# An antibody Fv against a HicB-like antitoxin

The starting design is an antibody Fv modelled against a HicB-like antitoxin domain-containing protein from Lysobacter.

Target: MQYFAFVERDANRRYSITLPDFPGCVTEATSLSGITDAAQQAVSVHLARCVTPLGKPLRAEMLPPSFDTREGYWMLVDMAPVIETYPPGVGW

Starting design: VH: QVQLVQSGAEVKKPGASVKVSCKASGFTFSSRKIHWVRQAPGQRLEWMGWIYRGDGDTIYDAKFQGRVTITRDTSASTAYMELSSLRSEDTAVYYCARLNIAIDALDVWGQGTLVTVSS VL: DIVMTQSPDSLAVSLGERATINCKSSQSLSGNYPYGDYLAWYQQKPGQPPKLLIYWTSIRASGVPDRFSGSGSGTDFTLTISSLQAEDVAVYYCKQSYNKHTFGGGTKVEIK

Predicted structure:
Amino acid sequence: MQYFAFVERDANRRYSITLPDFPGCVTEATSLSGITDAAQQAVSVHLARCVTPLGKPLRAEMLPPSFDTREGYWMLVDMAPVIETYPPGVGW
Amino acid sequence: QVQLVQSGAEVKKPGASVKVSCKASGFTFSSRKIHWVRQAPGQRLEWMGWIYRGDGDTIYDAKFQGRVTITRDTSASTAYMELSSLRSEDTAVYYCARLNIAIDALDVWGQGTLVTVSS
Amino acid sequence: DIVMTQSPDSLAVSLGERATINCKSSQSLSGNYPYGDYLAWYQQKPGQPPKLLIYWTSIRASGVPDRFSGSGSGTDFTLTISSLQAEDVAVYYCKQSYNKHTFGGGTKVEIK
């Protein structure tokens, strides 16, 4: 299950990571290699607070235009590790 | 810890210019995340604009086009708004605010800077 | 060029009662994002900067009490305070972000 993550690098050598499939889900990483783990952790925390069932991953045409690729870039993050360990709601 | 701190109040005469500073701390700074909003006494909030990049790509509301200049100093984590050819109707509190792209909303606001334009 | 119209201009409500604020846009604020339209709500108390309450039409910002809710779609939006508290006395603004940014005229909420 691949989800869009928008990544911006700031002047402080940090990466800001936003996951539009999870409204309000934002996190940071201090290295390129840490982005996937940070995104997965942030989604895990977000899902623990949310009772809404997961929908299908957003398609590119559904992404808000506020995410301007002149200021950052899109990457895909595999959320299988988070989703597979998250117990599904019983009997929805 | 996430803050926007603005420069102090200003009193100006008609025809002058004012430059308000907005220093950011505690978050990933970029100029496209700092918007400027003003509020005249007893009036609605008015969005003024933002700078897309430090290279001069700016987006302003048509009402302020030609009089407003928004700039940044990324090394100082500071945005600036300059308004020229001031008139008495420009008397207002001027706010800087961060656009949080995750929520597409202005989630952190500066304390406001009162600019008074009087003869 | 999107005009935002709020109603009423002012509203007096008894403590514990429901307050309803309406916001209408001159064109649709719907995009392709499925989690909401490009509409936010802000609260402003005297002498203070605005505070974000609701984003994406209906999602509460962090720390905003459950009594605040947003609804609507397209051109018609509503902010509801289910049980008005004394600290909710403020001016409330809607704001569109579909094309640039535009605030509504505000709605003053008072205790009756």

Numbering is sequential along each chain. Binder residues are marked VH or VL, and unmarked residues are the target's. All structures and changes in binding here come from computation, not measurement.

VL sits on proline-rich loops. VL Tyr33 and Tyr35 hydrogen-bond to the backbones of target Pro20 and Asp21, while VL Tyr38 and Trp56 rest on Pro65 and Pro64, respectively. VH Ile101 lies against Phe6 and Phe67, and VH Tyr52 against Asp68, Arg70 and Glu71.

Each variant is compared with its parent, the best design so far.

## CDR-L1 and the VH loops

Problem: Do VL Y35N and Y38F reduce the predicted hold on the target?

Solution: Yes, greatly. VL Asn35 still touches Pro23, but gives up the tyrosine's packing on Asp21 and bonds to the Pro20 backbone instead. VL Phe38 keeps its Pro65 contact. The shorter side chain at VL 35 is the likelier cause, though neither substitution is tested alone.

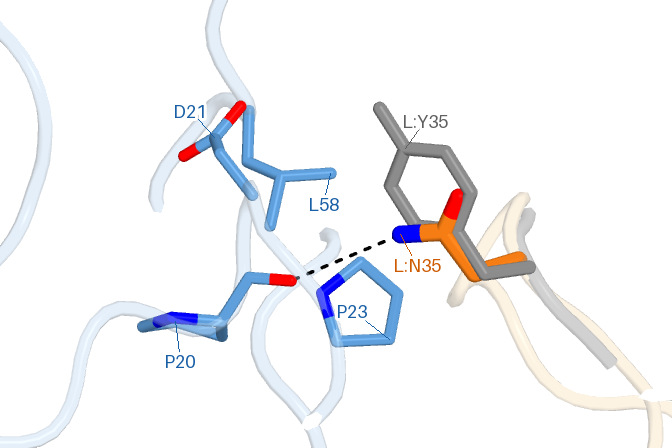
VL Y35N near target Pro20, Asp21 and Pro23, with the old side chain gray, the new one orange and target residues blue. Only one of the repeated predictions is pictured each time, with dashes for its possible hydrogen bonds; the text goes by what most predictions agree on, which may be fewer bonds.

Problem: Do VH I103V and D104Y make a better binder?

Solution: No, a far worse one is predicted, with no reliable placement on the target. The original residues only graze Gly24 and Ser66, respectively. A bulky ring may not fit where the small aspartate sits.

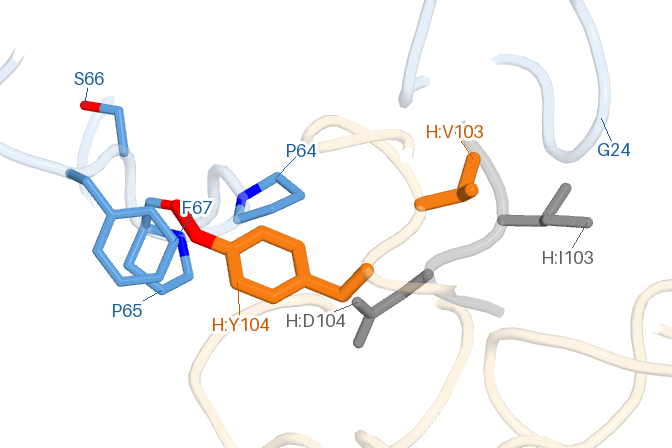
VH I103V and D104Y near target Gly24 and Ser66.

Problem: True or false: the VH F27S, VL Y38G variant would outperform the parent.

Solution: False, it is expected to underperform badly, and its position becomes uncertain. VH Phe27 hardly reaches Asp10, whereas VL Tyr38 lies on Pro65. Glycine removes that ring-to-proline packing, and losing either aromatic could also loosen its own loop.

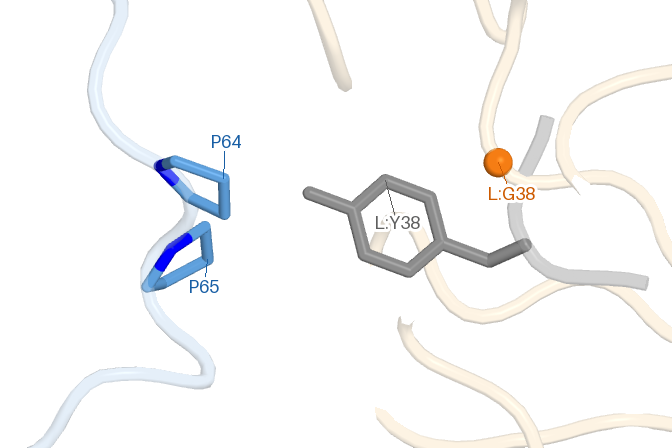
VL Y38G beside target Pro64 and Pro65.

Problem: Is it true that VH F29D and VL Y33F would leave binding unaffected?

Solution: No, predicted binding drops. VH 29 merely trades a faint contact with Asp10 for one with Ala11. VL Phe33 still packs against Pro20, Leu58 and Pro64, but lacks the hydroxyl that bonds to the Pro20 backbone, a plausible source of the loss.

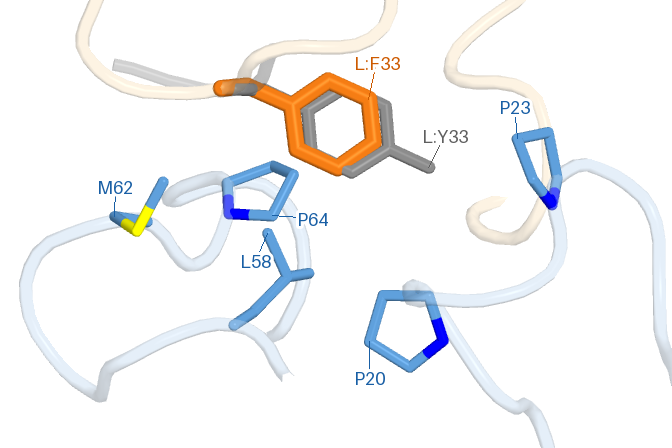
VL Y33F among target Pro20, Leu58 and Pro64.

## Around CDR-H2 and the charged patch

Problem: Tell me whether VH R32V and Y52E affect binding.

Solution: They seem to: modelled binding weakens sharply, leaving no dependable pose. In the parent, both positions touch Glu71. The pair removes a positive charge and adds a negative one near Asp68 and Glu71, so repulsion is a reasonable guess.

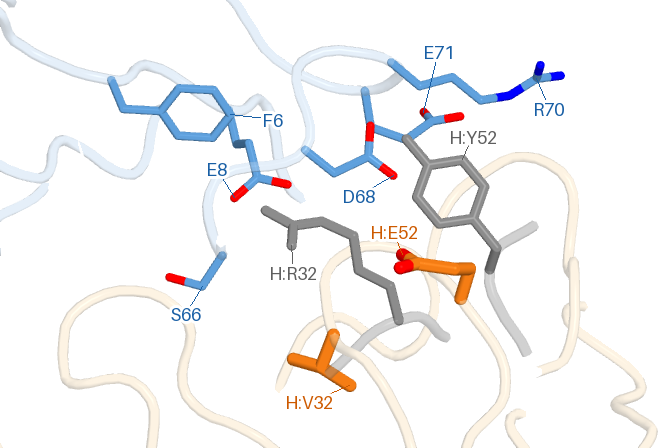
VH R32V and Y52E near target Asp68, Arg70 and Glu71.

Problem: Do VH F29S and Y52R reduce the hold on the target?

Solution: No, the predicted hold becomes firmer, and this variant becomes the parent. VH Ser29 packs against Asp10, which phenylalanine only brushes. VH Arg52 loses the tyrosine's packing and sits near the like-charged Arg70. The patch's net negative charge may help, but the contacts do not clearly explain the gain.

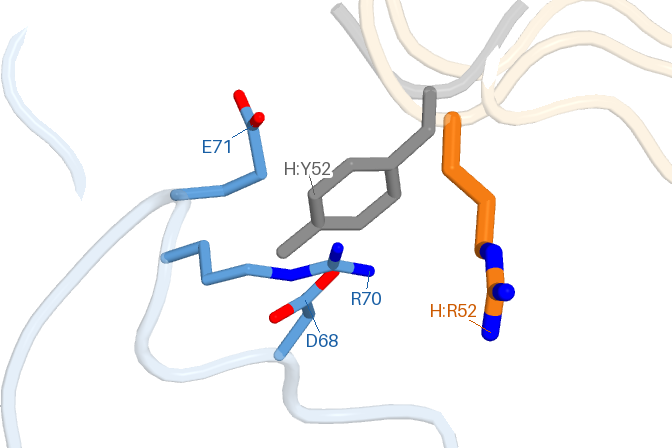
VH Y52R beside target Asp68, Arg70 and Glu71.

Problem: Do VH G54S and D104E make a better binder?

Solution: Yes, by prediction they do, and both are carried forward. VH Ser54 hydrogen-bonds to Glu71, where glycine has no lasting contact. VH Glu104, one carbon longer than aspartate, reaches Ser66 with a hydrogen bond. VH Arg52 also gains a salt bridge to Glu71. Together these apparently outweigh losing the VH Lys33 bridge to Glu8 and VH Arg53 packing on Arg70.

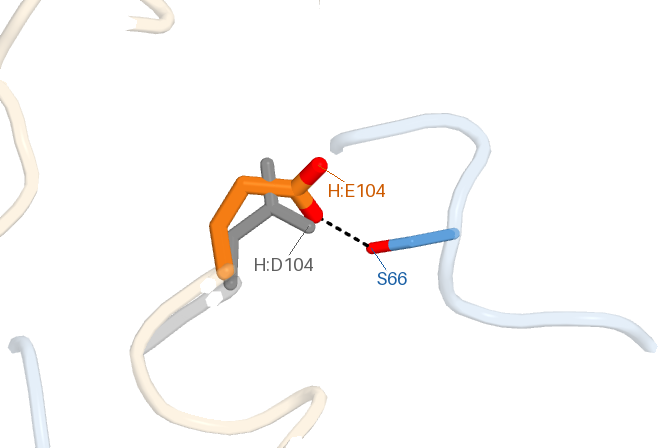
VH D104E beside target Ser66.

Problem: True or false: the VH R52L, VL Y33E variant would outperform the parent.

Solution: False, it is predicted to fall far behind, without a trustworthy pose. Leucine cannot form the salt bridges of VH Arg52 to Asp68 and Glu71. Glutamate brings charge to the nonpolar Pro20, Leu58 and Pro64 surface that VL Tyr33 covers. Either could be costly.

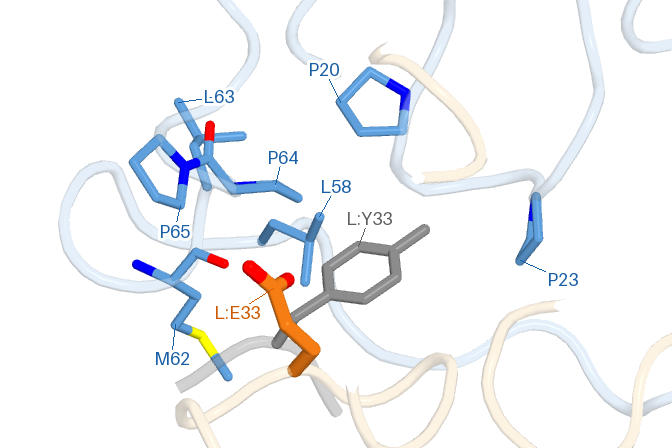
VL Y33E, overlaid on the parent's pose, near target Pro20, Leu58 and Pro64.

## CDR-H3 and its neighbours

Problem: Is it true that VH S30G, L99F and I103V would leave binding unaffected?

Solution: No, computed binding rises, and all three enter the parent. VH Gly30 makes a backbone hydrogen bond to Ser16, which serine only skims. VH Phe99 packs on Ser66, where leucine has no consistent contact. VH Lys33 gains a bridge to Asp68, while VH Thr28 and Ser29 lose some packing. The credit cannot be divided. VH Val103 still only grazes Gly24, and its acceptance here points to VH D104Y as the earlier problem.

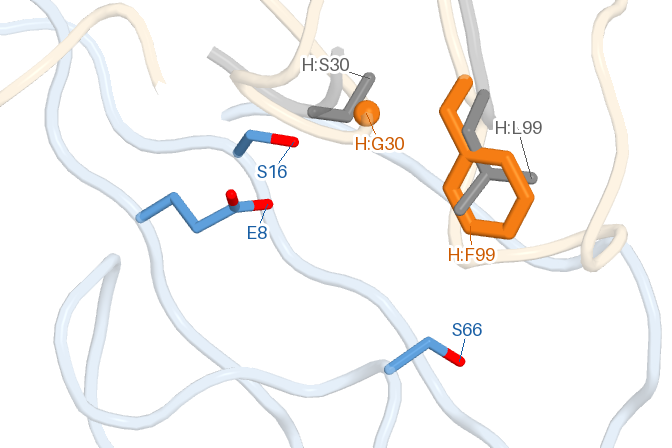
VH S30G and L99F near target Glu8, Ser16 and Ser66.

Problem: Tell me whether VH A102Y with VL Y35N and Y38I affects binding.

Solution: It seems to: predicted binding weakens greatly, and no clear pose emerges. VH Ala102 fits against Gly24 and Val26, bonding backbone to backbone with Gly24, so tyrosine may crowd it. The VL substitutions also remove the rings lying on Pro23 and Pro64.

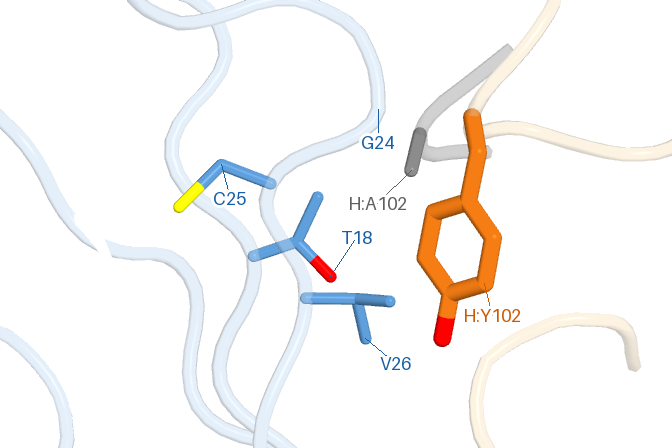
VH A102Y near target Gly24 and Val26.

Problem: Do VH S29F, R52Y and S54G reduce the hold on the target?

Solution: No, the predicted hold is about the same, so the parent stays. These reversions give up the VH Arg52 salt bridges and the VH Ser54 bond, and VH Phe29 makes no lasting contact. However, VH Tyr52 hydrogen-bonds to Asp68 and Arg70, VH Asp55 pairs with Arg70, and VH Arg53 gains bonds to Arg9 and Glu71. The patch seems to accept either polar network.

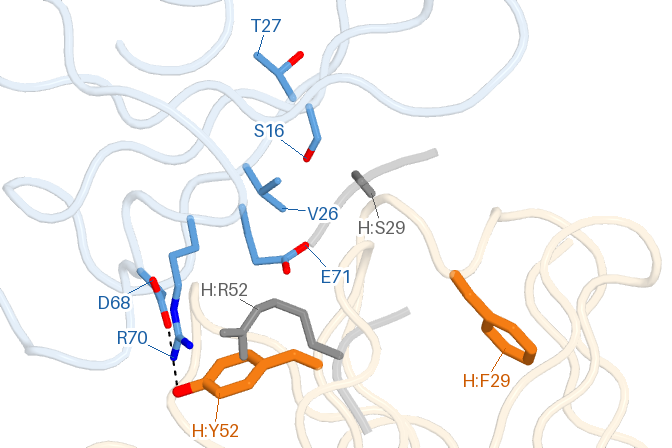
VH R52Y and S29F with target Ser16, Asp68, Arg70 and Glu71.

Problem: Do VL Y35R and Y55F make a better binder?

Solution: No, the prediction is essentially no different, and neither is kept. VL Arg35 preserves the tyrosine's Asp21 backbone bond and packing, adding a salt bridge to Asp21 and contacts with Lys56 and Leu58. VL Phe55 still covers Gly24 and adds Pro23. Lost VH contacts with Ser66, Asp68 and Arg70 may offset these gains.

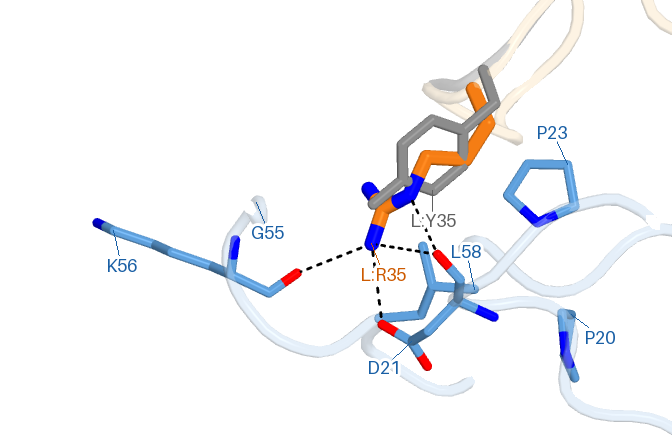
VL Y35R near target Asp21, Pro23, Lys56 and Leu58.

## The proline-rich loops and the VH flank

Problem: True or false: the variant with VH V103I and VL Y33R and Y38R would outperform the parent.

Solution: False, it is expected to do far worse, with no settled placement. VH Ile103 is tolerated in earlier parents. Suspicion therefore falls on the arginines, which replace rings packed against Pro20, Leu58 and Pro64 with charges that this surface cannot readily satisfy.

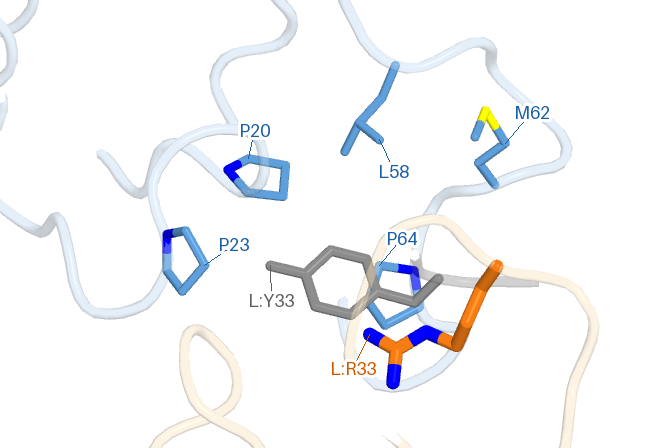
VL Y33R, overlaid on the parent's pose, near target Pro20, Leu58 and Pro64.

Problem: Is it true that VH R32K and E104G with VL Y55R would leave binding unaffected?

Solution: No, modelled binding drops steeply, and the pose is unreliable. VH Arg32 bonds to the Arg9 backbone and touches Glu71, which the shorter lysine may not manage. Glycine cannot make the side-chain bond to Ser66, and arginine replaces the ring on Gly24. Any of these could matter.

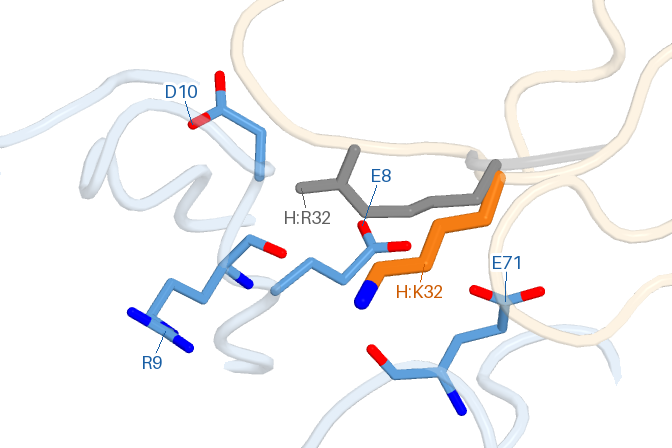
VH R32K, overlaid on the parent's pose, near target Arg9 and Glu71.

Problem: Tell me whether VH R53Y and VL P34W affect binding.

Solution: They seem to: predicted binding weakens. VL Trp34 keeps the proline's contacts with Leu58 and Met62 and adds Gly55 and Lys56. VH Tyr53 loses a faint Glu71 contact, and other VH contacts with Ser66, Asp68 and Arg70 disappear. Those also vanish in the VL Y35R variant without a penalty, so lost proline rigidity or arginine charge may contribute.

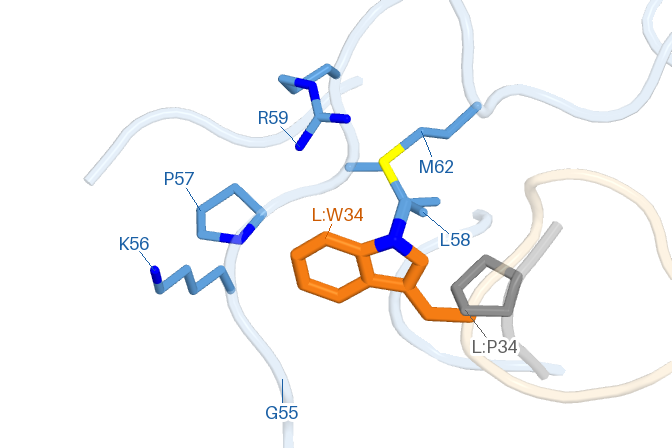
VL P34W near target Gly55, Lys56, Leu58 and Met62.

## What the target wants

The best design carries VH F29S, S30G, Y52R, G54S, L99F, I103V and D104E, with VL unchanged. It is predicted to bind far better than the start, with a confidently modelled interface.

Final design: VH: QVQLVQSGAEVKKPGASVKVSCKASGFTSGSRKIHWVRQAPGQRLEWMGWIRRSDGDTIYDAKFQGRVTITRDTSASTAYMELSSLRSEDTAVYYCARFNIAVEALDVWGQGTLVTVSS VL: DIVMTQSPDSLAVSLGERATINCKSSQSLSGNYPYGDYLAWYQQKPGQPPKLLIYWTSIRASGVPDRFSGSGSGTDFTLTISSLQAEDVAVYYCKQSYNKHTFGGGTKVEIK

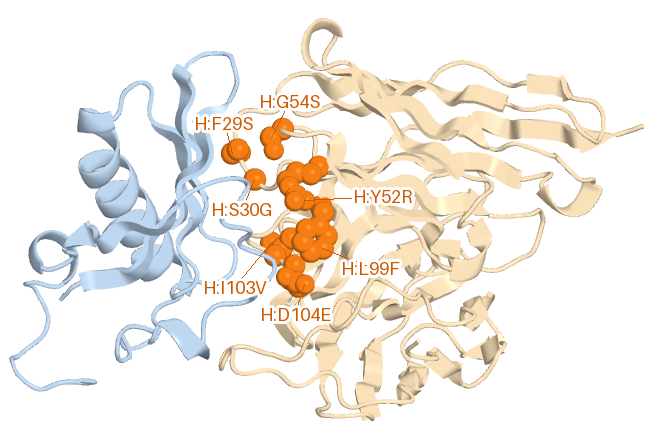
The final complex, with the target pale blue, the binder pale orange and side chains that differ from the start as orange spheres.

On the proline-rich loops, the predictions favor tyrosines at VL 33 and 38, with Pro34 retained. VL 35 suits a long hydrogen-bond donor, tyrosine or arginine, and VL 55 an aromatic ring.

In CDR-H3, they favor nonpolar VH Ile101 against Phe6 and Phe67, small Ala102 against Gly24, and Phe99 and Glu104 at Ser66. Around Asp68 to Glu71, they favor VH Arg32 and a polar network built on either Arg52 with Ser54 or Tyr52 with Gly54. VH Gly30 offers its backbone to Ser16.

The predictions argue against charge at VL 33, 38 or 55, asparagine at VL 35, bulky rings at VH 102 or 104, and glutamate or leucine at VH 52. Because every variant combines substitutions, these preferences remain inferences.